# A minibinder against UPF0102 protein COT89_01865

The target, UPF0102 protein COT89_01865 from Candidatus Colwellbacteria: MSKHIGLGRLGENIAVHYLEKEGHRIIERNYRKRYGELDVVALAPDKTLVFVEVKTVSGPEPRIAGEDQMTTSKLKKLRRMAEIYANNEKDLSNRSWRIDLITITTEGKEARVRHYKNI

The starting binder, 93 residues long: MRTLNATIYIKGNNVDIDIEDEDGEDVDKEIKKKITKLAKKTAKEYLKEYEDDEDYEELLKEALPLALLRIYIELAGGKEDEFVARVEVIKEE

The site comprised a target helix bearing L10, I14, H17, Y18 and K21, and a target strand running from E110 to H115. The binder laid its helix 2 across both and paired its strand 3 with the target strand through backbone hydrogen bonds.

All structures and binding effects here were computed; none were measured. Each step made substitutions in the template, the best binder so far, which at first was the starting design.

## The paired strands

Step 1 combined E62D and F83L. Binder E62 had grazed target K3 and L7, while F83 had rested against Y18 and V113. The pair was expected to leave affinity about intact, and the template stayed. L83 kept the Y18 contact and a backbone bond to V113 but lost the side-chain contact with V113, and D62 brushed T106. A smaller hydrophobic residue apparently sufficed at 83.

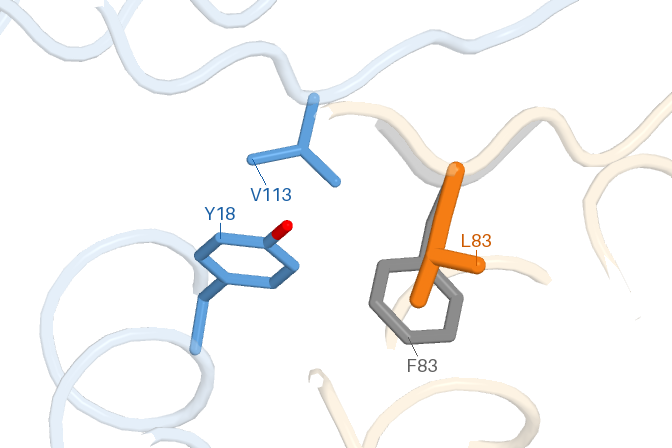
Binder F83L beside target Y18 and V113, with the old side chain gray, the new one orange and target residues blue. These views use one predicted model apiece and draw its polar contacts as dashes; the discussion ignores those that don't recur across predictions.

Step 2 tried F83N with R86Q, replacing that same ring and a salt bridge to target E110. The prediction was much weaker affinity, with no reliable placement of the binder. A polar amide probably suited the hydrophobic patch poorly, though the lost charge could also have mattered.

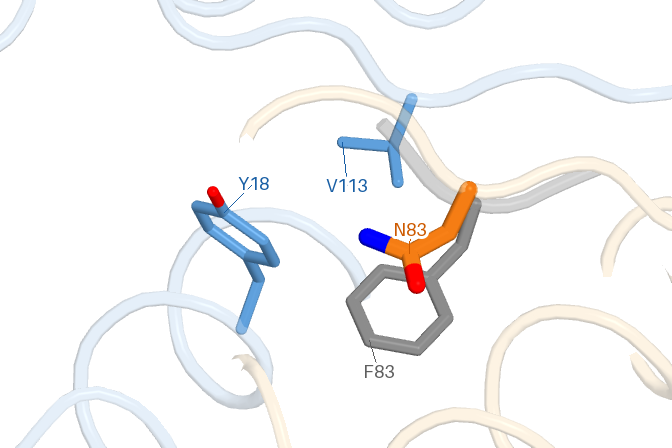
Binder F83N beside target Y18 and V113.

Step 3 paired E82W with R86N. Binder E82 had lain against target R112 and R114, forming a salt bridge with R112, and R86 had paired with E110. This yielded a binder predicted to grip far less firmly, in an uncertain position. Removing both charges plausibly undid the electrostatic match between the strands.

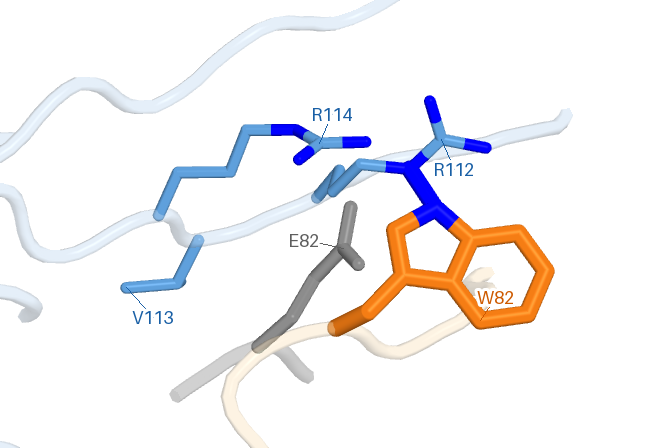
Binder E82W beside target R112, V113 and R114.

## Helix 2 and the adjoining loop

Step 4 made L59V and I73N. Binder L59 had touched target K3, and I73 had nestled among H17, Y18, K21 and V113. The computed verdict was a large loss of affinity, without a dependable complex. Burying a polar group at 73 seemed the likelier cause.

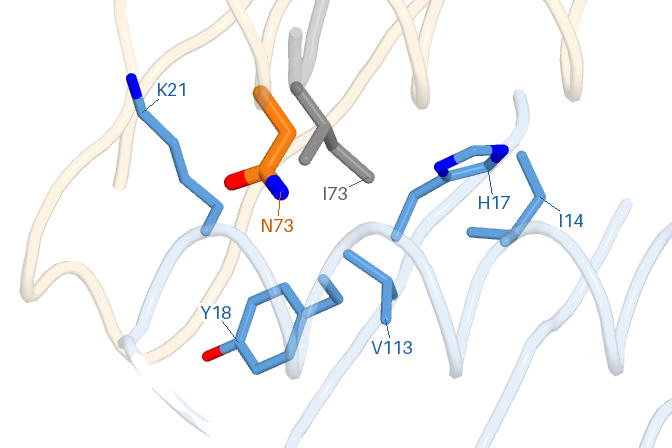
Binder I73N among target I14, H17, Y18, K21 and V113.

Step 5 introduced R70I and V84W. Binder R70 had leaned on target I14 and H17, and V84 on E110 and R112. These substitutions were expected to lower affinity sharply, and no clear binding mode emerged. Isoleucine lacked arginine's reach and polar tip, while tryptophan may have crowded the charged strand surface.

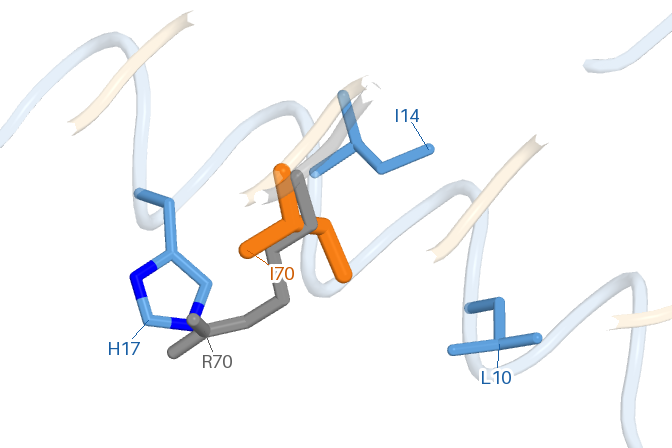
Binder R70I beside target L10, I14 and H17.

Step 6 joined E74D with D81N. Binder E74 had hydrogen-bonded to target H17 and K21, and D81 had made a backbone bond with H115. Predicted affinity improved, and this variant became the template. D74 still bonded to H17 and K21, and N81 to H115. Elsewhere, binder P65 and L66 gained contact with target A111, and P65 with K109, while Y46 lost contacts with the target helix. The binder may have settled closer to the target strand, but neither substitution could be credited alone.

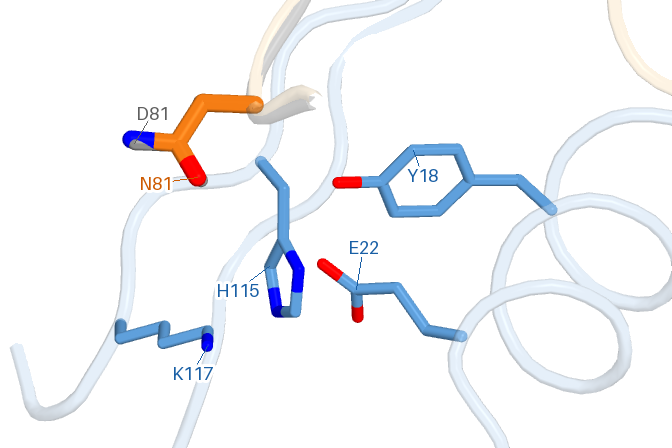
Binder D81N near target Y18, E22, H115 and K117.

## Where helix and strand meet

Step 7 tested P65L and V84T. Binder P65 had fitted against target K109, E110 and A111, and V84 against E110 and R112. The resulting binder was modelled as holding on much less firmly than the template, with no trustworthy pose. Leucine may have been too large for the space proline filled, though threonine was also a suspect.

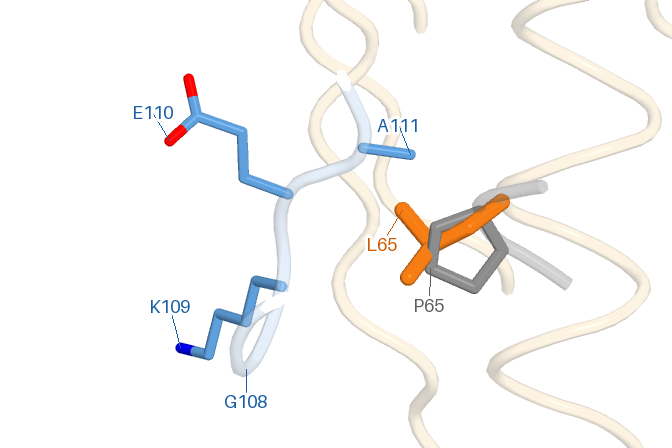
Binder P65L beside target G108, K109, E110 and A111.

Step 8 repeated V84T, now with E62K; binder E62 had only skimmed target H4, L7 and S58. The calculations pointed to a steep drop in affinity. K62 made no lasting contact, while T84 still touched E110 and now hydrogen-bonded to R112. Valine's nonpolar surface may have suited the stems of those side chains better, but the contacts did not explain so large a drop.

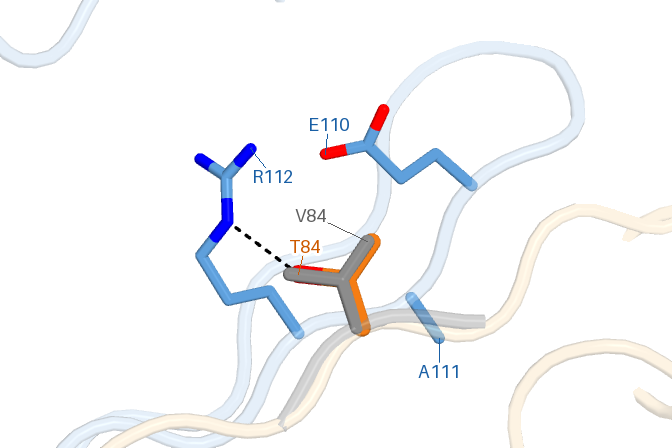
Binder V84T beside target E110, A111 and R112.

Step 9 brought L66Q and E82G. Binder L66 had contacted target T106 and A111, and E82 still paired with R112. The change was expected to reduce affinity greatly, and the binder could not be placed with confidence. Glutamine put a polar group into a largely hydrophobic patch, and glycine removed a salt bridge and may have loosened the strand.

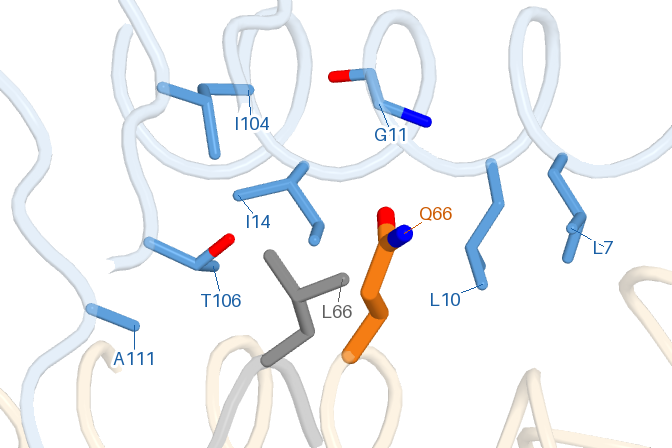
Binder L66Q near target L7, L10, I14, T106 and A111.

Step 10 combined L59Y and I73V. In this template, binder L59 had touched target H4, and I73 had reached H17, Y18 and V113. Predicted affinity weakened greatly. Y59 lay against K3 instead, and V73 retained only Y18. Valine was probably too short to span the target's helix and strand, although the tyrosine's share was unknown.

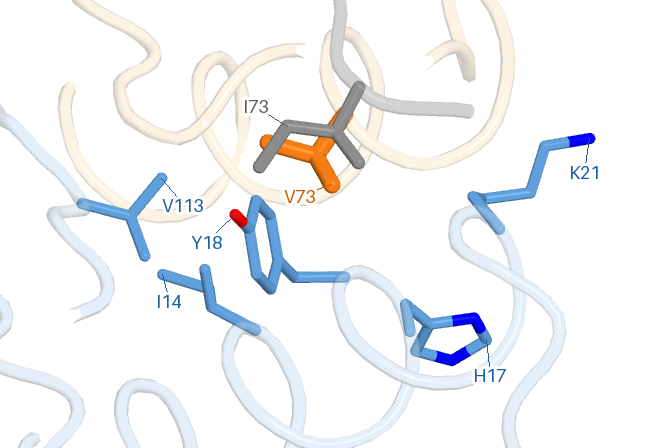
Binder I73V among target I14, H17, Y18, K21 and V113.

Step 11 made P65T and A85Q, altering the proline against target K109 to A111 and the alanine whose backbone bonded to A111. This gave a much looser predicted grip. Q85 kept the backbone bond, but T65 only grazed T106 and A111. Binder L66, L69 and I73 each lost contact with a target strand residue, while Y46 returned to the target helix. Helix 2 seemed to have shifted away from the target strand.

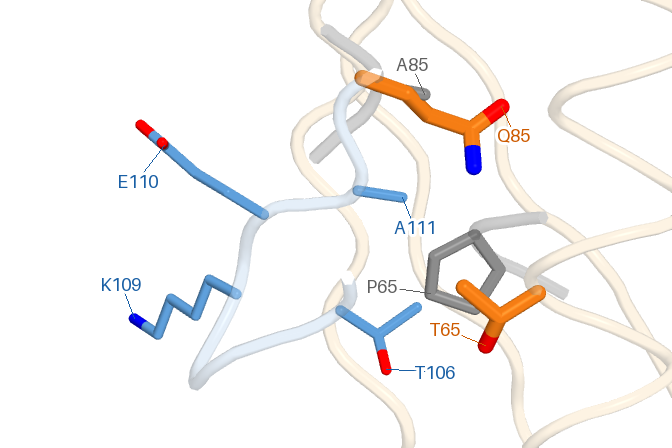
Binder A85Q and P65T near target T106, K109, E110 and A111.

Step 12 paired E62Q, at the fringe near target H4, L7 and S58, with L69M. Binder L69 had sat against A111, R112 and V113. The model indicated a severe loss of affinity and left the complex unresolved. Flexible methionine may have fitted this central spot less well than branched leucine.

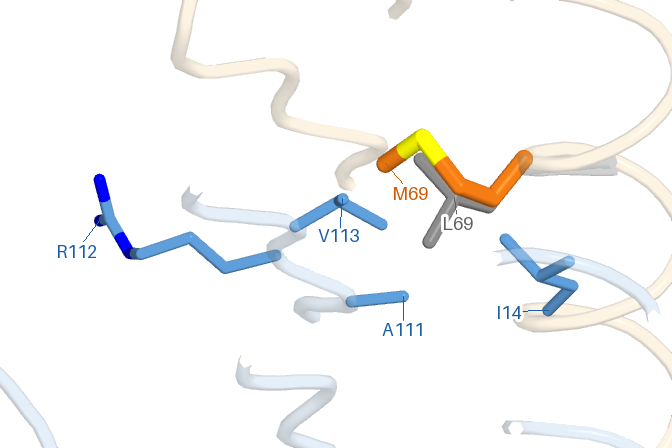
Binder L69M beside target I14, A111, R112 and V113.

## The loop and the hydrophobic centre

Step 13 tried E80D and N81D in the binder's loop, where the old residues had bonded through backbone groups to target Y18 and H115. Affinity was expected to stay about the same, so the template was retained. Both bonds persisted, probably because they depended little on the binder's side chains.

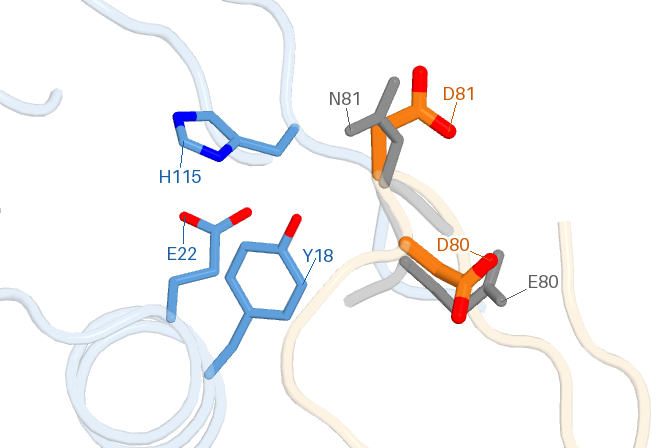
Binder N81D and E80D near target Y18, E22 and H115.

Step 14 took E80D, at that Y18 contact, together with L69W, replacing the leucine against target A111 to V113. The forecast was far weaker affinity, with no convincing docked arrangement. Since E80D had been tolerated in step 13, the bulky tryptophan was the likelier cause.

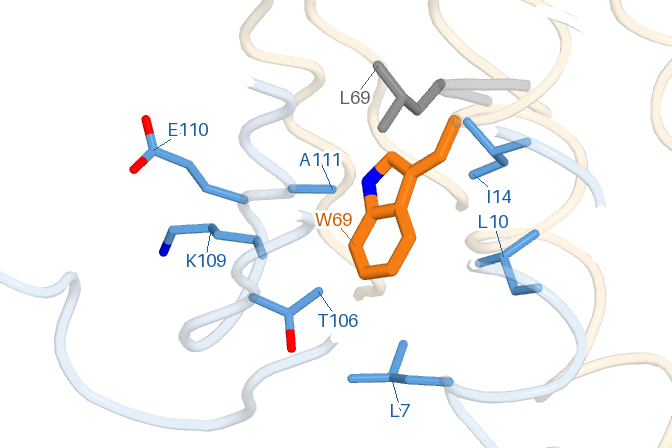
Binder L69W near target L7, L10, I14, T106 and A111.

Step 15 combined I73L and E82W. Binder I73 had touched target H17, Y18 and V113, and E82 had contacted R112 and R114. The variant was predicted to bind much less tightly, and its position was uncertain. As in steps 3 and 9, the acid facing R112 was gone, so leucine's own effect could not be separated out.

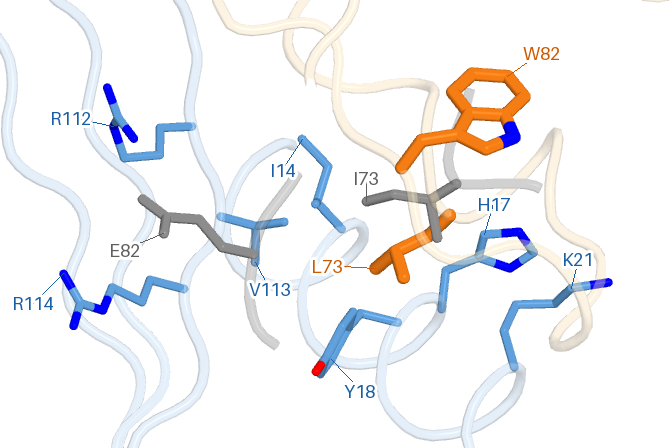
Binder I73L and E82W laid onto the template's pose, near target H17, Y18, R112, V113 and R114.

## The flanks of the site

Step 16 introduced T3I and E62K. Binder T3, in strand 1, had made no consistent target contact, and E62 had skimmed target H4, L7 and S58. The computed result was a gain in affinity, and this variant became the template. Neither new residue touched the target steadily, so contacts did not explain the gain; an effect on the binder's own fold was possible. The result also cast more suspicion on V84T in step 8.

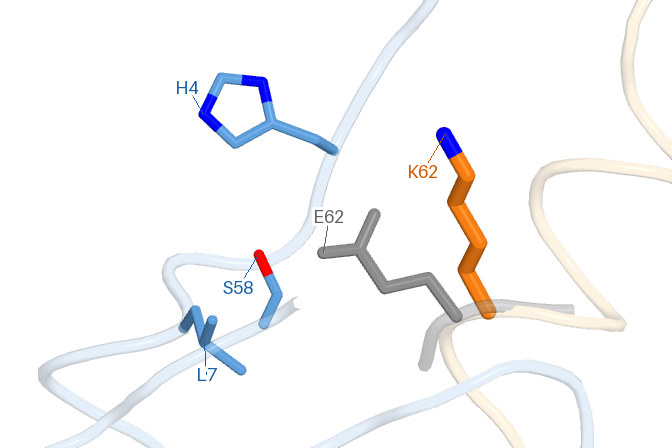
Binder E62K near target H4, L7 and S58.

Step 17 tested R70W with V84T. Binder R70 had hydrogen-bonded to target H17, and V84 had rested on E110 and R112. The pair was expected to lower affinity substantially. W70 lay against I14 and H17, with a backbone bond to H17, and T84 again bonded to R112. Binder D74 gained a salt bridge to target K21, but P65 lost K109 and E110. The new contacts apparently did not compensate for a disturbed fit along the strand.

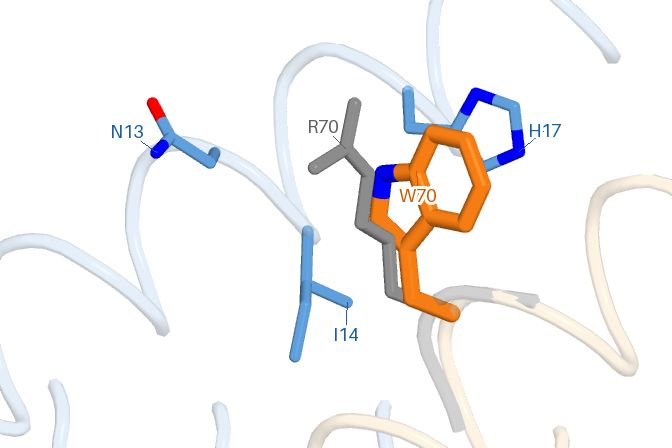
Binder R70W beside target N13, I14 and H17.

Step 18 joined P65L and R70W, replacing the proline against target K109 to A111 and the arginine bonded to H17. The prediction was much weaker affinity, without a credible pose. Added bulk at either position may have kept helix 2 from seating.

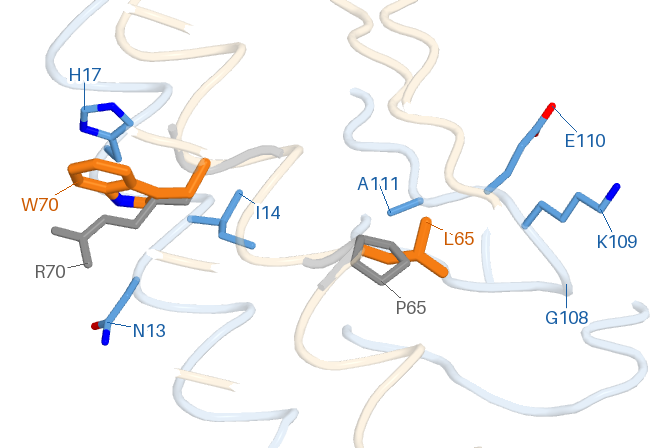
Binder P65L and R70W near target I14, H17, K109, E110 and A111.

## The interface as a whole

The best design came from step 16 and carried T3I, E62K, E74D and D81N. It was predicted to bind far better than the starting design, with a confidently modelled interface.

Its sequence was: MRILNATIYIKGNNVDIDIEDEDGEDVDKEIKKKITKLAKKTAKEYLKEYEDDEDYEELLKKALPLALLRIYIDLAGGKENEFVARVEVIKEE

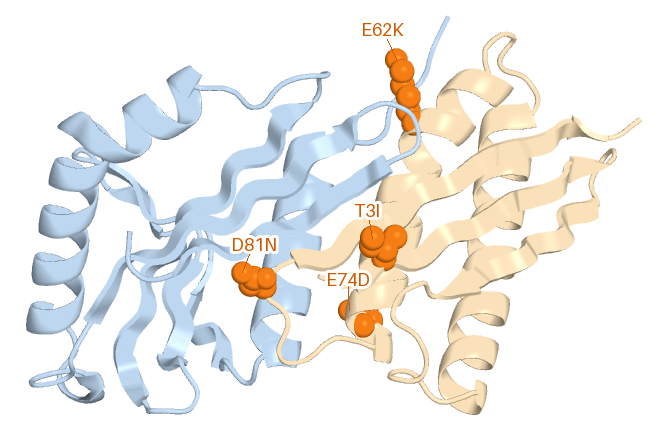
The final complex, with the target pale blue, the binder pale orange and side chains that differ from the start as orange spheres.

Because substitutions came in pairs, preferences at single positions remained inferences. The predictions favored a closely fitted hydrophobic face on binder helix 2: compact P65 against target K109 to A111, leucines at 66 and 69 over I14 and A111, and I73 spanning Y18 and V113. Binder position 83 accepted phenylalanine or leucine beside target Y18.

They also favored backbone pairing along target K109 to H115, with an acid at binder 82 facing R112, valine at 84, alanine at 85, and arginine at 86 facing E110. Polar R70 and D74 suited target H17, while binder positions 62, 80 and 81 allowed some variation. The changes to avoid, by these predictions, were polar or resized side chains in the hydrophobic centre, tryptophan at 69, 70, 82 or 84, threonine at 84, and loss of the charge pairs across the strands.